# Mutating a nanobody against Gp62

Target, Gp62: MSQFPERLKYLRKENLLTQKEIANLLNIQRVTYSHYETGRSQPSIDTLILLSNIFDCSIDYLVGISDNKKKV

Starting nanobody, numbered sequentially along the chain: QVQLVESGGGLAKPGGSLRLSCVATGTISSNAIMGWYRQAPGKDRELVAEIISPEDINYADSVKGRFTISRDDAKNAVYLQMSDLKSEDTAVYYCNIKELPERDGYPRLGFYWGQGTRVTVSS

Structure prediction before any mutation:
Amino acid sequence: MSQFPERLKYLRKENLLTQKEIANLLNIQRVTYSHYETGRSQPSIDTLILLSNIFDCSIDYLVGISDNKKKV
Amino acid sequence: QVQLVESGGGLAKPGGSLRLSCVATGTISSNAIMGWYRQAPGKDRELVAEIISPEDINYADSVKGRFTISRDDAKNAVYLQMSDLKSEDTAVYYCNIKELPERDGYPRLGFYWGQGTRVTVSS
Repeated sequence: MSQFPERLKYLRKENLLTQKEIANLLNIQRVTYSHYETGRSQPSIDTLILLSNIFDCSIDYLVGISDNKKKV
Repeated sequence: QVQLVESGGGLAKPGGSLRLSCVATGTISSNAIMGWYRQAPGKDRELVAEIISPEDINYADSVKGRFTISRDDAKNAVYLQMSDLKSEDTAVYYCNIKELPERDGYPRLGFYWGQGTRVTVSS
């Protein structure tokens, strides 16, 4: 069980994006994105890397292992 | 770096019309999200209209049927046609663009605001 759904929601809101907006930027359906934020489904590793680059944060931060956003 | 320049604001009477324009410098991707927000004195900035994609255009309830958003990708421009203006539409209007430009080989969130154009609606 990771903190990824909650951390993802936090990053989206911090960047002032709606679920529709970020889903469009990721070229996926809003419902698909919504399931990442609820924990109903998990993104692929490639999607995690994309999200870490979009939000300019470490994978450790994104999945909730670290509170340090800085990439290594 | 993207810079946004709004124009077209000014003074209007109730029931009148104005057309806001926003032109971006540089290249903006075709999948960019383009929109207009507004902020009245003492209030938070709020969404007015946005083009999320060609098939998904969103309007605030307060402007539906009165305002029309459009974009011209060749000119890197987004427009807001405002009709049937009301005193409640008085605000500074801000252009906003959200996109994922690739920088250093990786996509990065680009989130750009204009300086704003004032719209005043008074009798």

Every structure and outcome here reflects how a prediction model sees the interface, and none is an experimental measurement.

## Step 1: L100→R

Binder L100, in CDR3, rests against target L25 and I54. With arginine there, the design is predicted to bind far worse. No reliable binding arrangement emerges, probably because a long, charged side chain suits these two hydrophobic helix residues poorly. The starting design remains the parent.

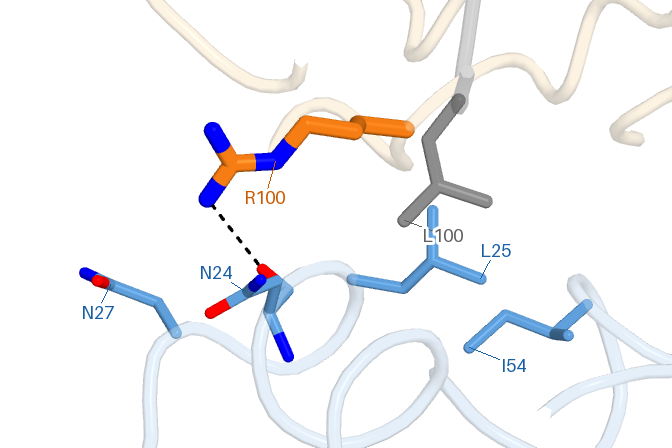
Binder L100→R near target L25 and I54, with the old side chain gray, the new one orange and target residues blue. Each close-up shows one of several predicted models, with close polar atoms joined by dashes; a bond that most other predictions lack is treated as absent in the text.

## Step 2: S53→N + E55→R + Y106→I

In CDR2, binder S53 grazes target N24 and binder E55 has no steady partner. In CDR3, Y106 lies against target N53. Together the mutations are predicted to be helpful, and all three enter the parent.

The binder's new N53 hydrogen-bonds to target N24, plausibly because the amide reaches farther than serine's hydroxyl. Binder R55 still lacks a partner, and I106 keeps the contact with target N53. No single mutation can be credited.

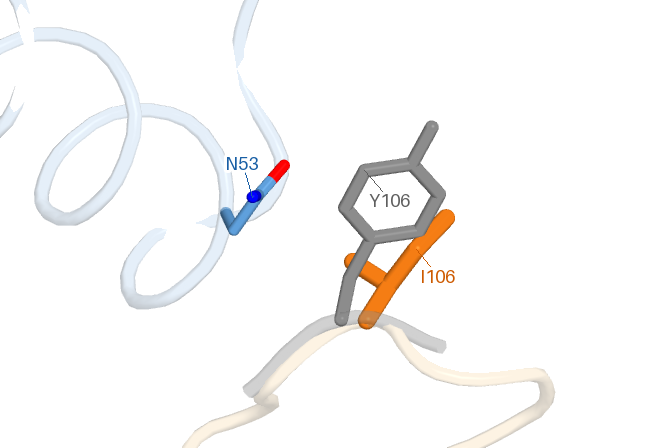
Binder Y106→I beside target N53.

## Step 3: N31→R

Binder N31, in CDR1, only brushes target N24. Predicted affinity is about the same with arginine, so the parent stays. R31 hydrogen-bonds to target N24 and N27 and leans on the latter, while binder I52 gains contact with target E21. These added contacts bring no clear benefit here.

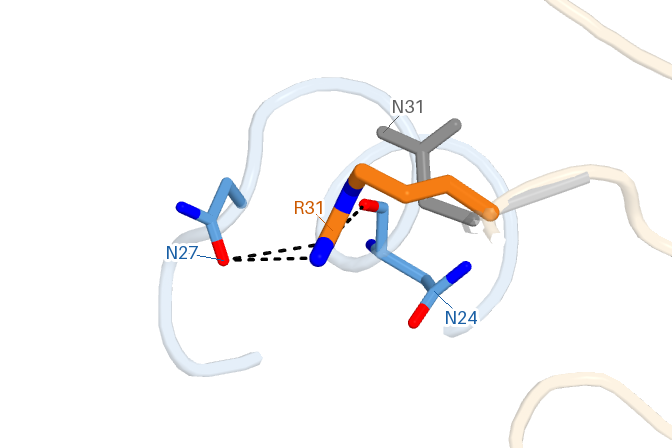
Binder N31→R with target N24 and N27.

## Step 4: L100→P

Proline replaces the CDR3 leucine that covers target L25 and I54. The mutation is predicted to be very harmful and is dropped. The complex becomes uncertain. Proline is nonpolar, but it likely lacks leucine's reach and may distort the loop.

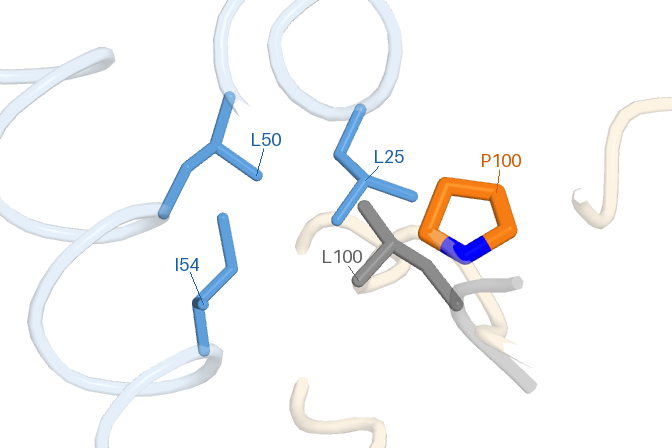
Binder L100→P near target L25, L50 and I54.

## Step 5: F111→I

Binder F111, in CDR3, lightly touches target N15, L16 and L17. Predicted affinity is higher with isoleucine, which is carried forward. I111 only skims target N15 and L17, and binder E50 now sits against target E21. A smaller side chain may let the surfaces settle together, though the contacts give no clear explanation.

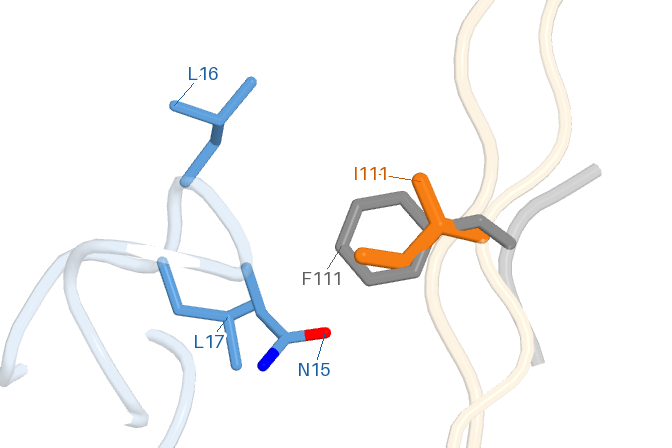
Binder F111→I beside target N15, L16 and L17.

## Step 6: N58→H

Binder N58, in CDR2, hydrogen-bonds to target K20. Histidine is predicted to be harmless but no improvement, and the parent keeps asparagine. H58 has no lasting target contact. The lost bond seems dispensable, perhaps because target K20 also pairs with binder D56.

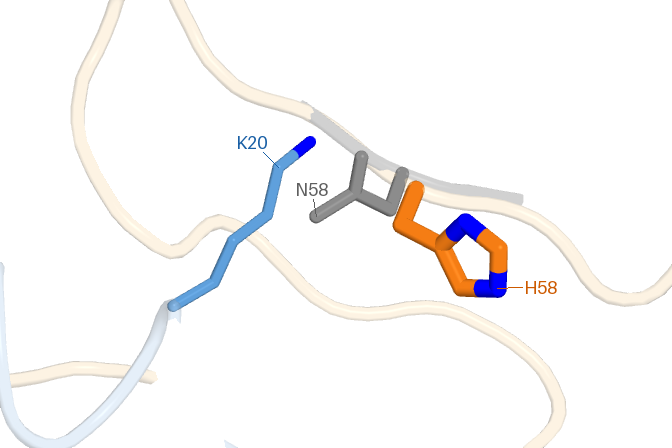
Binder N58→H and target K20.

## Step 7: P107→T

Binder P107, in CDR3, sits against target L50. The threonine variant is predicted to bind better and becomes the parent. T107 keeps that contact and adds a hydrogen bond between its backbone and that of target I54. Removing the proline ring frees the main chain, which may help the loop fit this helix.

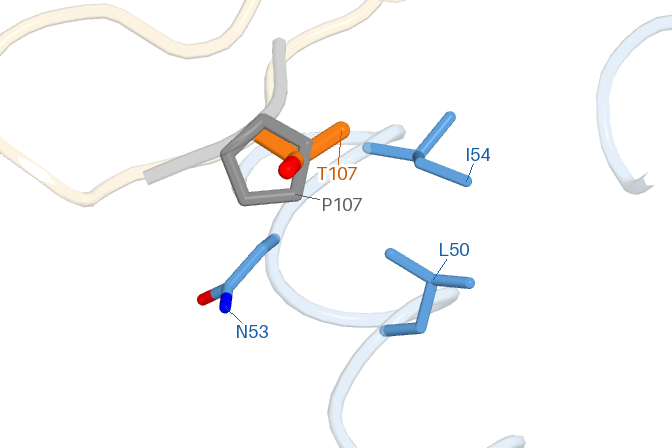
Binder P107→T with target L50, N53 and I54.

## Step 8: I33→Y + E99→L + L100→I

Binder I33, in CDR1, contacts target E21 and L25. In CDR3, E99 grazes target L25, and L100 spans target L25 and I54. Predicted affinity is far lower, so the set is discarded. The nanobody has no dependable placement. All three mutations reshape the surface around target L25 and could spoil the fit, but this step cannot separate them.

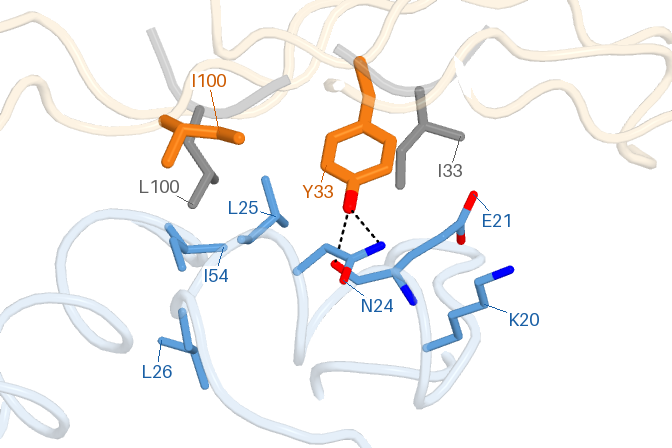
Binder I33→Y + L100→I near target E21, L25 and I54.

## Step 9: T107→I

Binder T107 touches target L50 and shares a backbone hydrogen bond with target I54. Isoleucine leaves predicted affinity essentially unchanged, and threonine stays. I107 keeps the L50 contact without the hydrogen bond. This suggests that step 7 owes more to losing proline than to that bond or to threonine's hydroxyl.

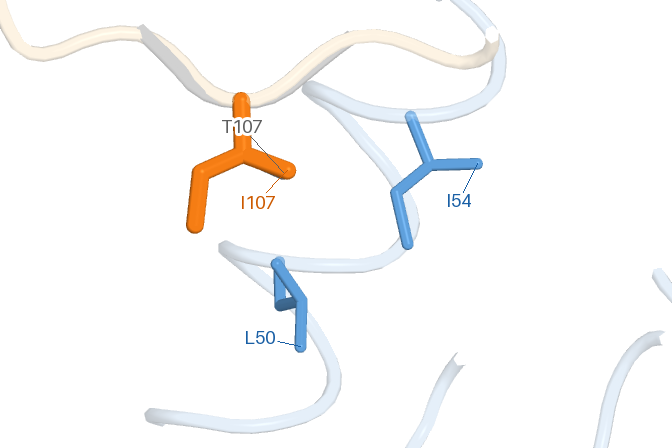
Binder T107→I beside target L50 and I54.

## Step 10: I33→H + E50→R + E99→K

Binder I33 lies on target E21 and L25, and binder E99 brushes that same leucine. E50, in CDR2, touches target E21 despite their shared negative charge. The combination is predicted to be very harmful and is not kept.

No convincing complex forms. Arginine could in principle pair with target E21, but losing the isoleucine or crowding positive charges near binder K98 may outweigh that. The individual effects are unresolved.

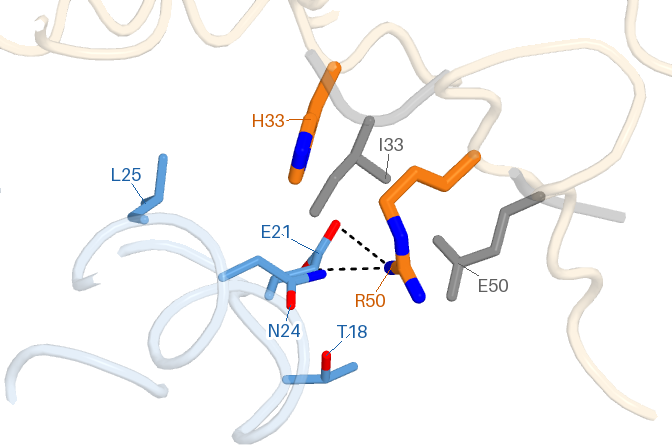
Binder I33→H + E50→R near target T18, E21, N24 and L25.

## Step 11: L109→K

Binder L109, in CDR3, nestles among target N15, L17, I54 and F55, with a backbone hydrogen bond to I54. The lysine variant is predicted to bind far worse, so leucine stays.

K109 only grazes target D56, and the nanobody shifts. Binder L100, I106 and T107 lose target L25, N53 and L50, respectively. Binder Y37 and R45 now meet target L16, and binder L100 reaches target L50. The largely hydrophobic site probably cannot accommodate a charge.

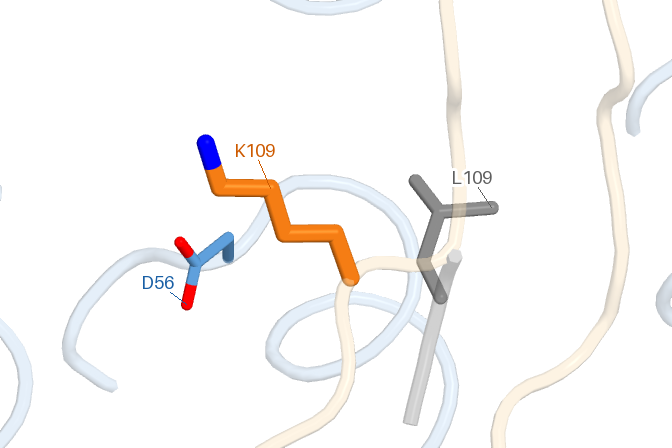
Binder L109→K near target D56, with the old binder laid onto the new pose.

## Step 12: L100→S

Serine takes the place of the binder leucine bridging target L25 and I54. Predicted affinity is much lower, and the parent is unchanged. The binding mode is unresolved, likely because a small polar side chain leaves this hydrophobic patch uncovered.

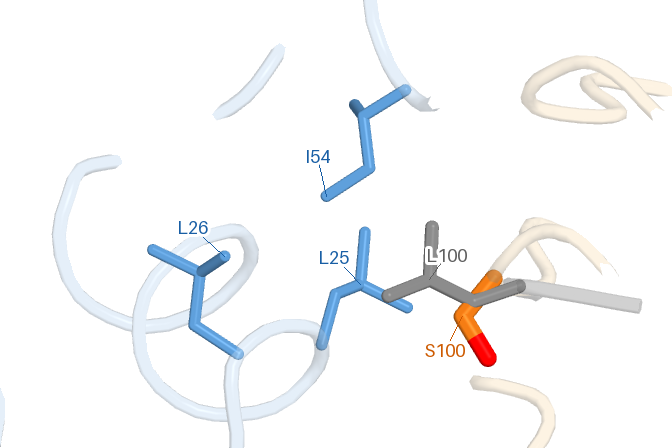
Binder L100→S near target L25, L26 and I54.

## Step 13: N31→R

In a parent that now carries I111 and T107, binder N31 lightly touches target N24 and L25. Arginine is predicted to be helpful and is adopted. R31 hydrogen-bonds to the backbone of target N24 and lies against target N27, a reach that suits its long side chain.

Similar contacts appear in step 3, so they do not explain the different outcome. The intervening CDR3 mutations may change how much this one is worth.

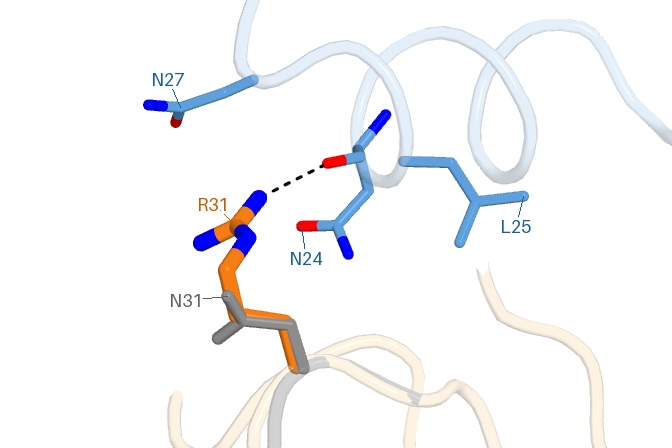
Binder N31→R with target N24, L25 and N27.

## Step 14: I33→Y

Binder I33, which rests on target E21 and L25, now changes alone. Tyrosine is predicted to be very harmful and is rejected. No trustworthy placement is found, suggesting that the space is too tight for an aromatic ring. This mutation could account for step 8, though that does not clear the other two.

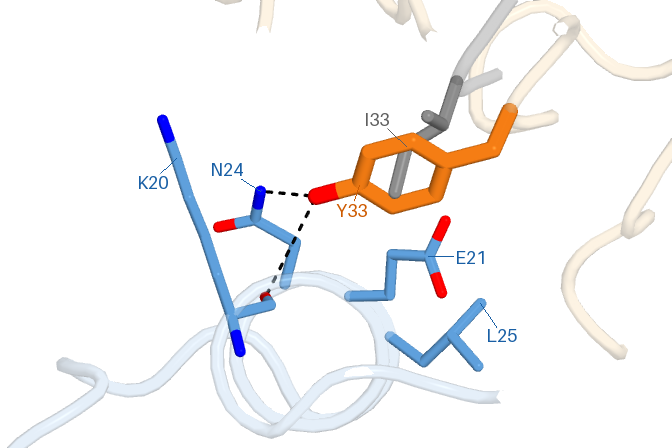
Binder I33→Y near target K20, E21, N24 and L25.

## Step 15: D56→W

Binder D56, in CDR2, lies against target K20 and forms a salt bridge with it. With tryptophan, predicted affinity is far lower, so aspartate remains. The nanobody adopts a different pose, with W56 on target I49 and L50. Lost charge pairing and added bulk may both disfavor the original arrangement.

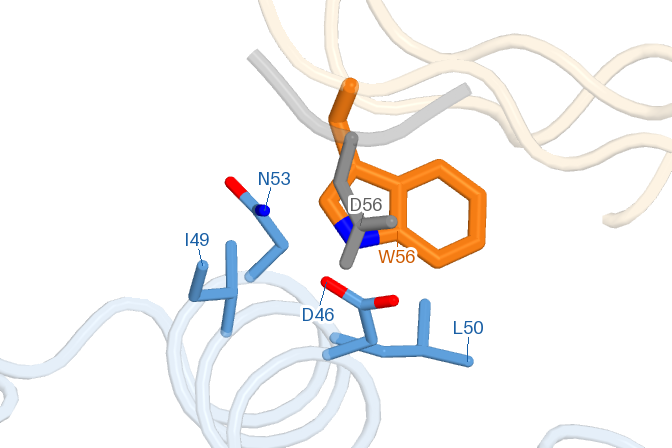
Binder D56→W near target I49 and L50, with the old binder laid onto the new pose.

## Step 16: I106→H

Binder I106, in CDR3, leans on target N53. The histidine variant is predicted to bind much worse and is set aside. H106 makes only glancing contact with that asparagine. Both tyrosine and isoleucine sit firmly against it, so the loss may reflect poorer packing by a more polar side chain.

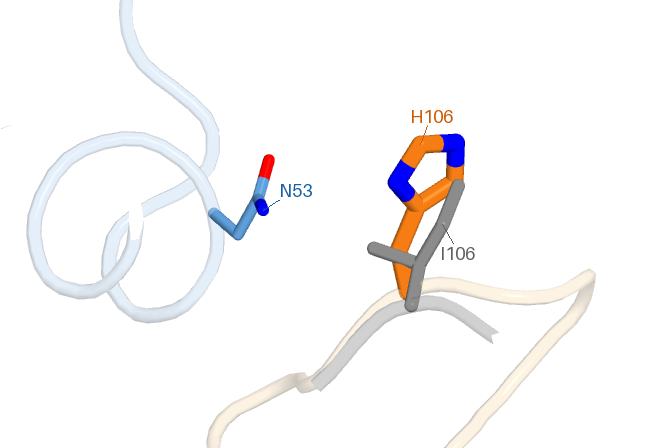
Binder I106→H beside target N53.

## Step 17: L100→D + R108→M + L109→I

In CDR3, L100 covers target L25 and I54, R108 skims target N53, I54 and D56, and L109 sits among target N15, L17, I54 and F55. Changing all three is predicted to be very harmful, and the parent stands. The complex is too uncertain to assign contacts. A charge at binder position 100 is a likely contributor, given step 1, but is not isolated here.

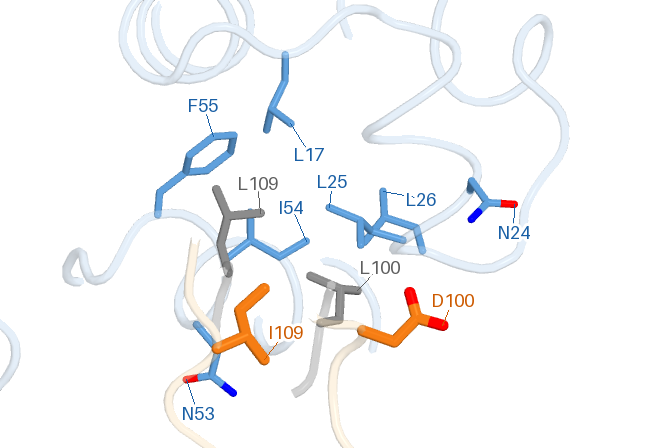
Binder L100→D + L109→I near target L17, L25, I54 and F55.

## Step 18: E99→R

Binder E99 has only a faint contact with target L25. Reversing its charge makes predicted affinity far lower, so glutamate stays. No reliable pose remains, which so slight a contact does not explain. E99 may support the shape of CDR3 or its local charge balance.

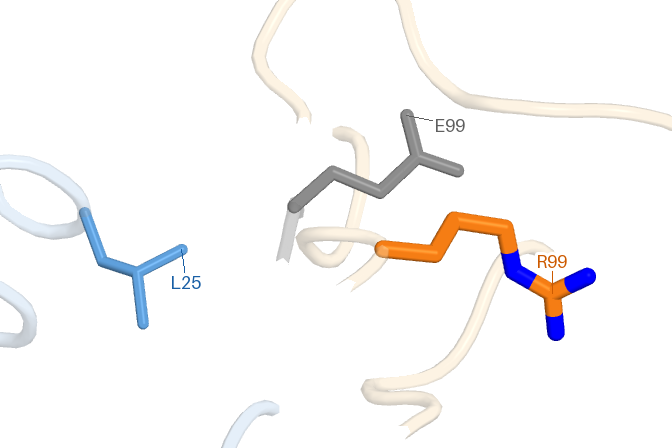
Binder E99→R and target L25.

## Step 19: L109→M

Methionine replaces the binder leucine lodged among target N15, L17, I54 and F55. The design is predicted to bind far worse, and the parent keeps leucine. The nanobody finds no well-defined position. Since methionine is also hydrophobic, the site appears to need leucine's branched shape, which both methionine and lysine lack.

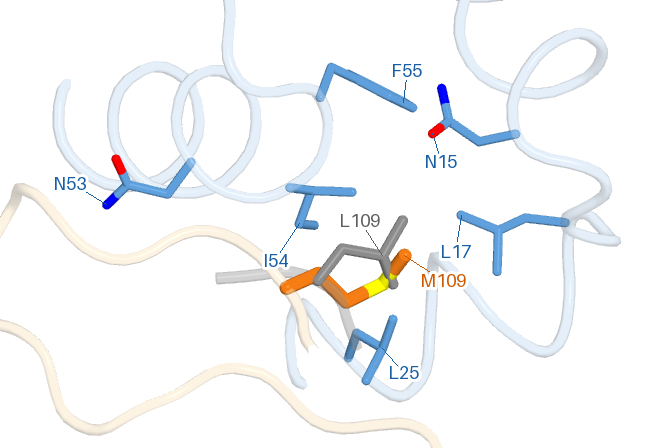
Binder L109→M near target N15, L17, I54 and F55.

## The final design and what Gp62 wants

The best design is the parent from step 13, carrying N31→R + S53→N + E55→R + Y106→I + P107→T + F111→I. It is predicted to bind far better than the start, with a confidently modelled interface.

Final sequence: QVQLVESGGGLAKPGGSLRLSCVATGTISSRAIMGWYRQAPGKDRELVAEIINPRDINYADSVKGRFTISRDDAKNAVYLQMSDLKSEDTAVYYCNIKELPERDGITRLGIYWGQGTRVTVSS

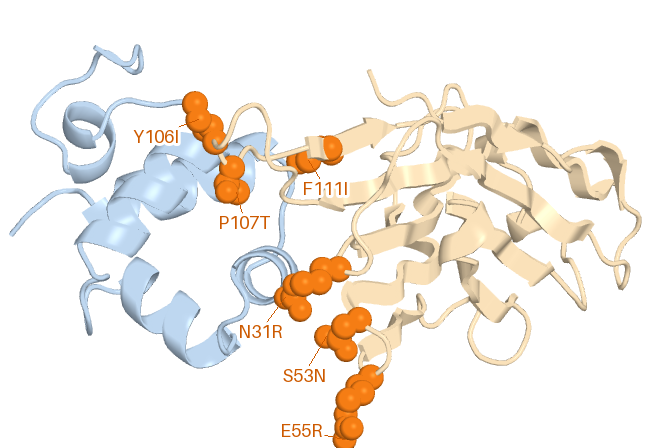
The whole final complex, with the target pale blue, the binder pale orange and side chains that differ from the start as orange spheres.

The predictions favor a closely fitted aliphatic core: binder L100 on target L25 and I54, binder L109 among target N15, L17, I54 and F55, and binder I33 on target E21 and L25. Around it, they favor isoleucine over histidine at binder position 106, threonine or isoleucine over proline at 107, and isoleucine over phenylalanine at 111.

On the polar side, the favored design keeps salt bridges from binder D56 to target K20 and from binder K98 to target E21, although K98 is never varied. Binder R31 and N53 offer hydrogen bonds to target N24. R31 helps only in the later parent, and the asparagine is tested only within a group.

The predictions argue against charge, proline or a small polar residue at binder position 100, lysine or methionine at 109, and a bulky ring at 33 or 56. They also favor keeping binder E99 over reversing its charge, even though it hardly meets the target.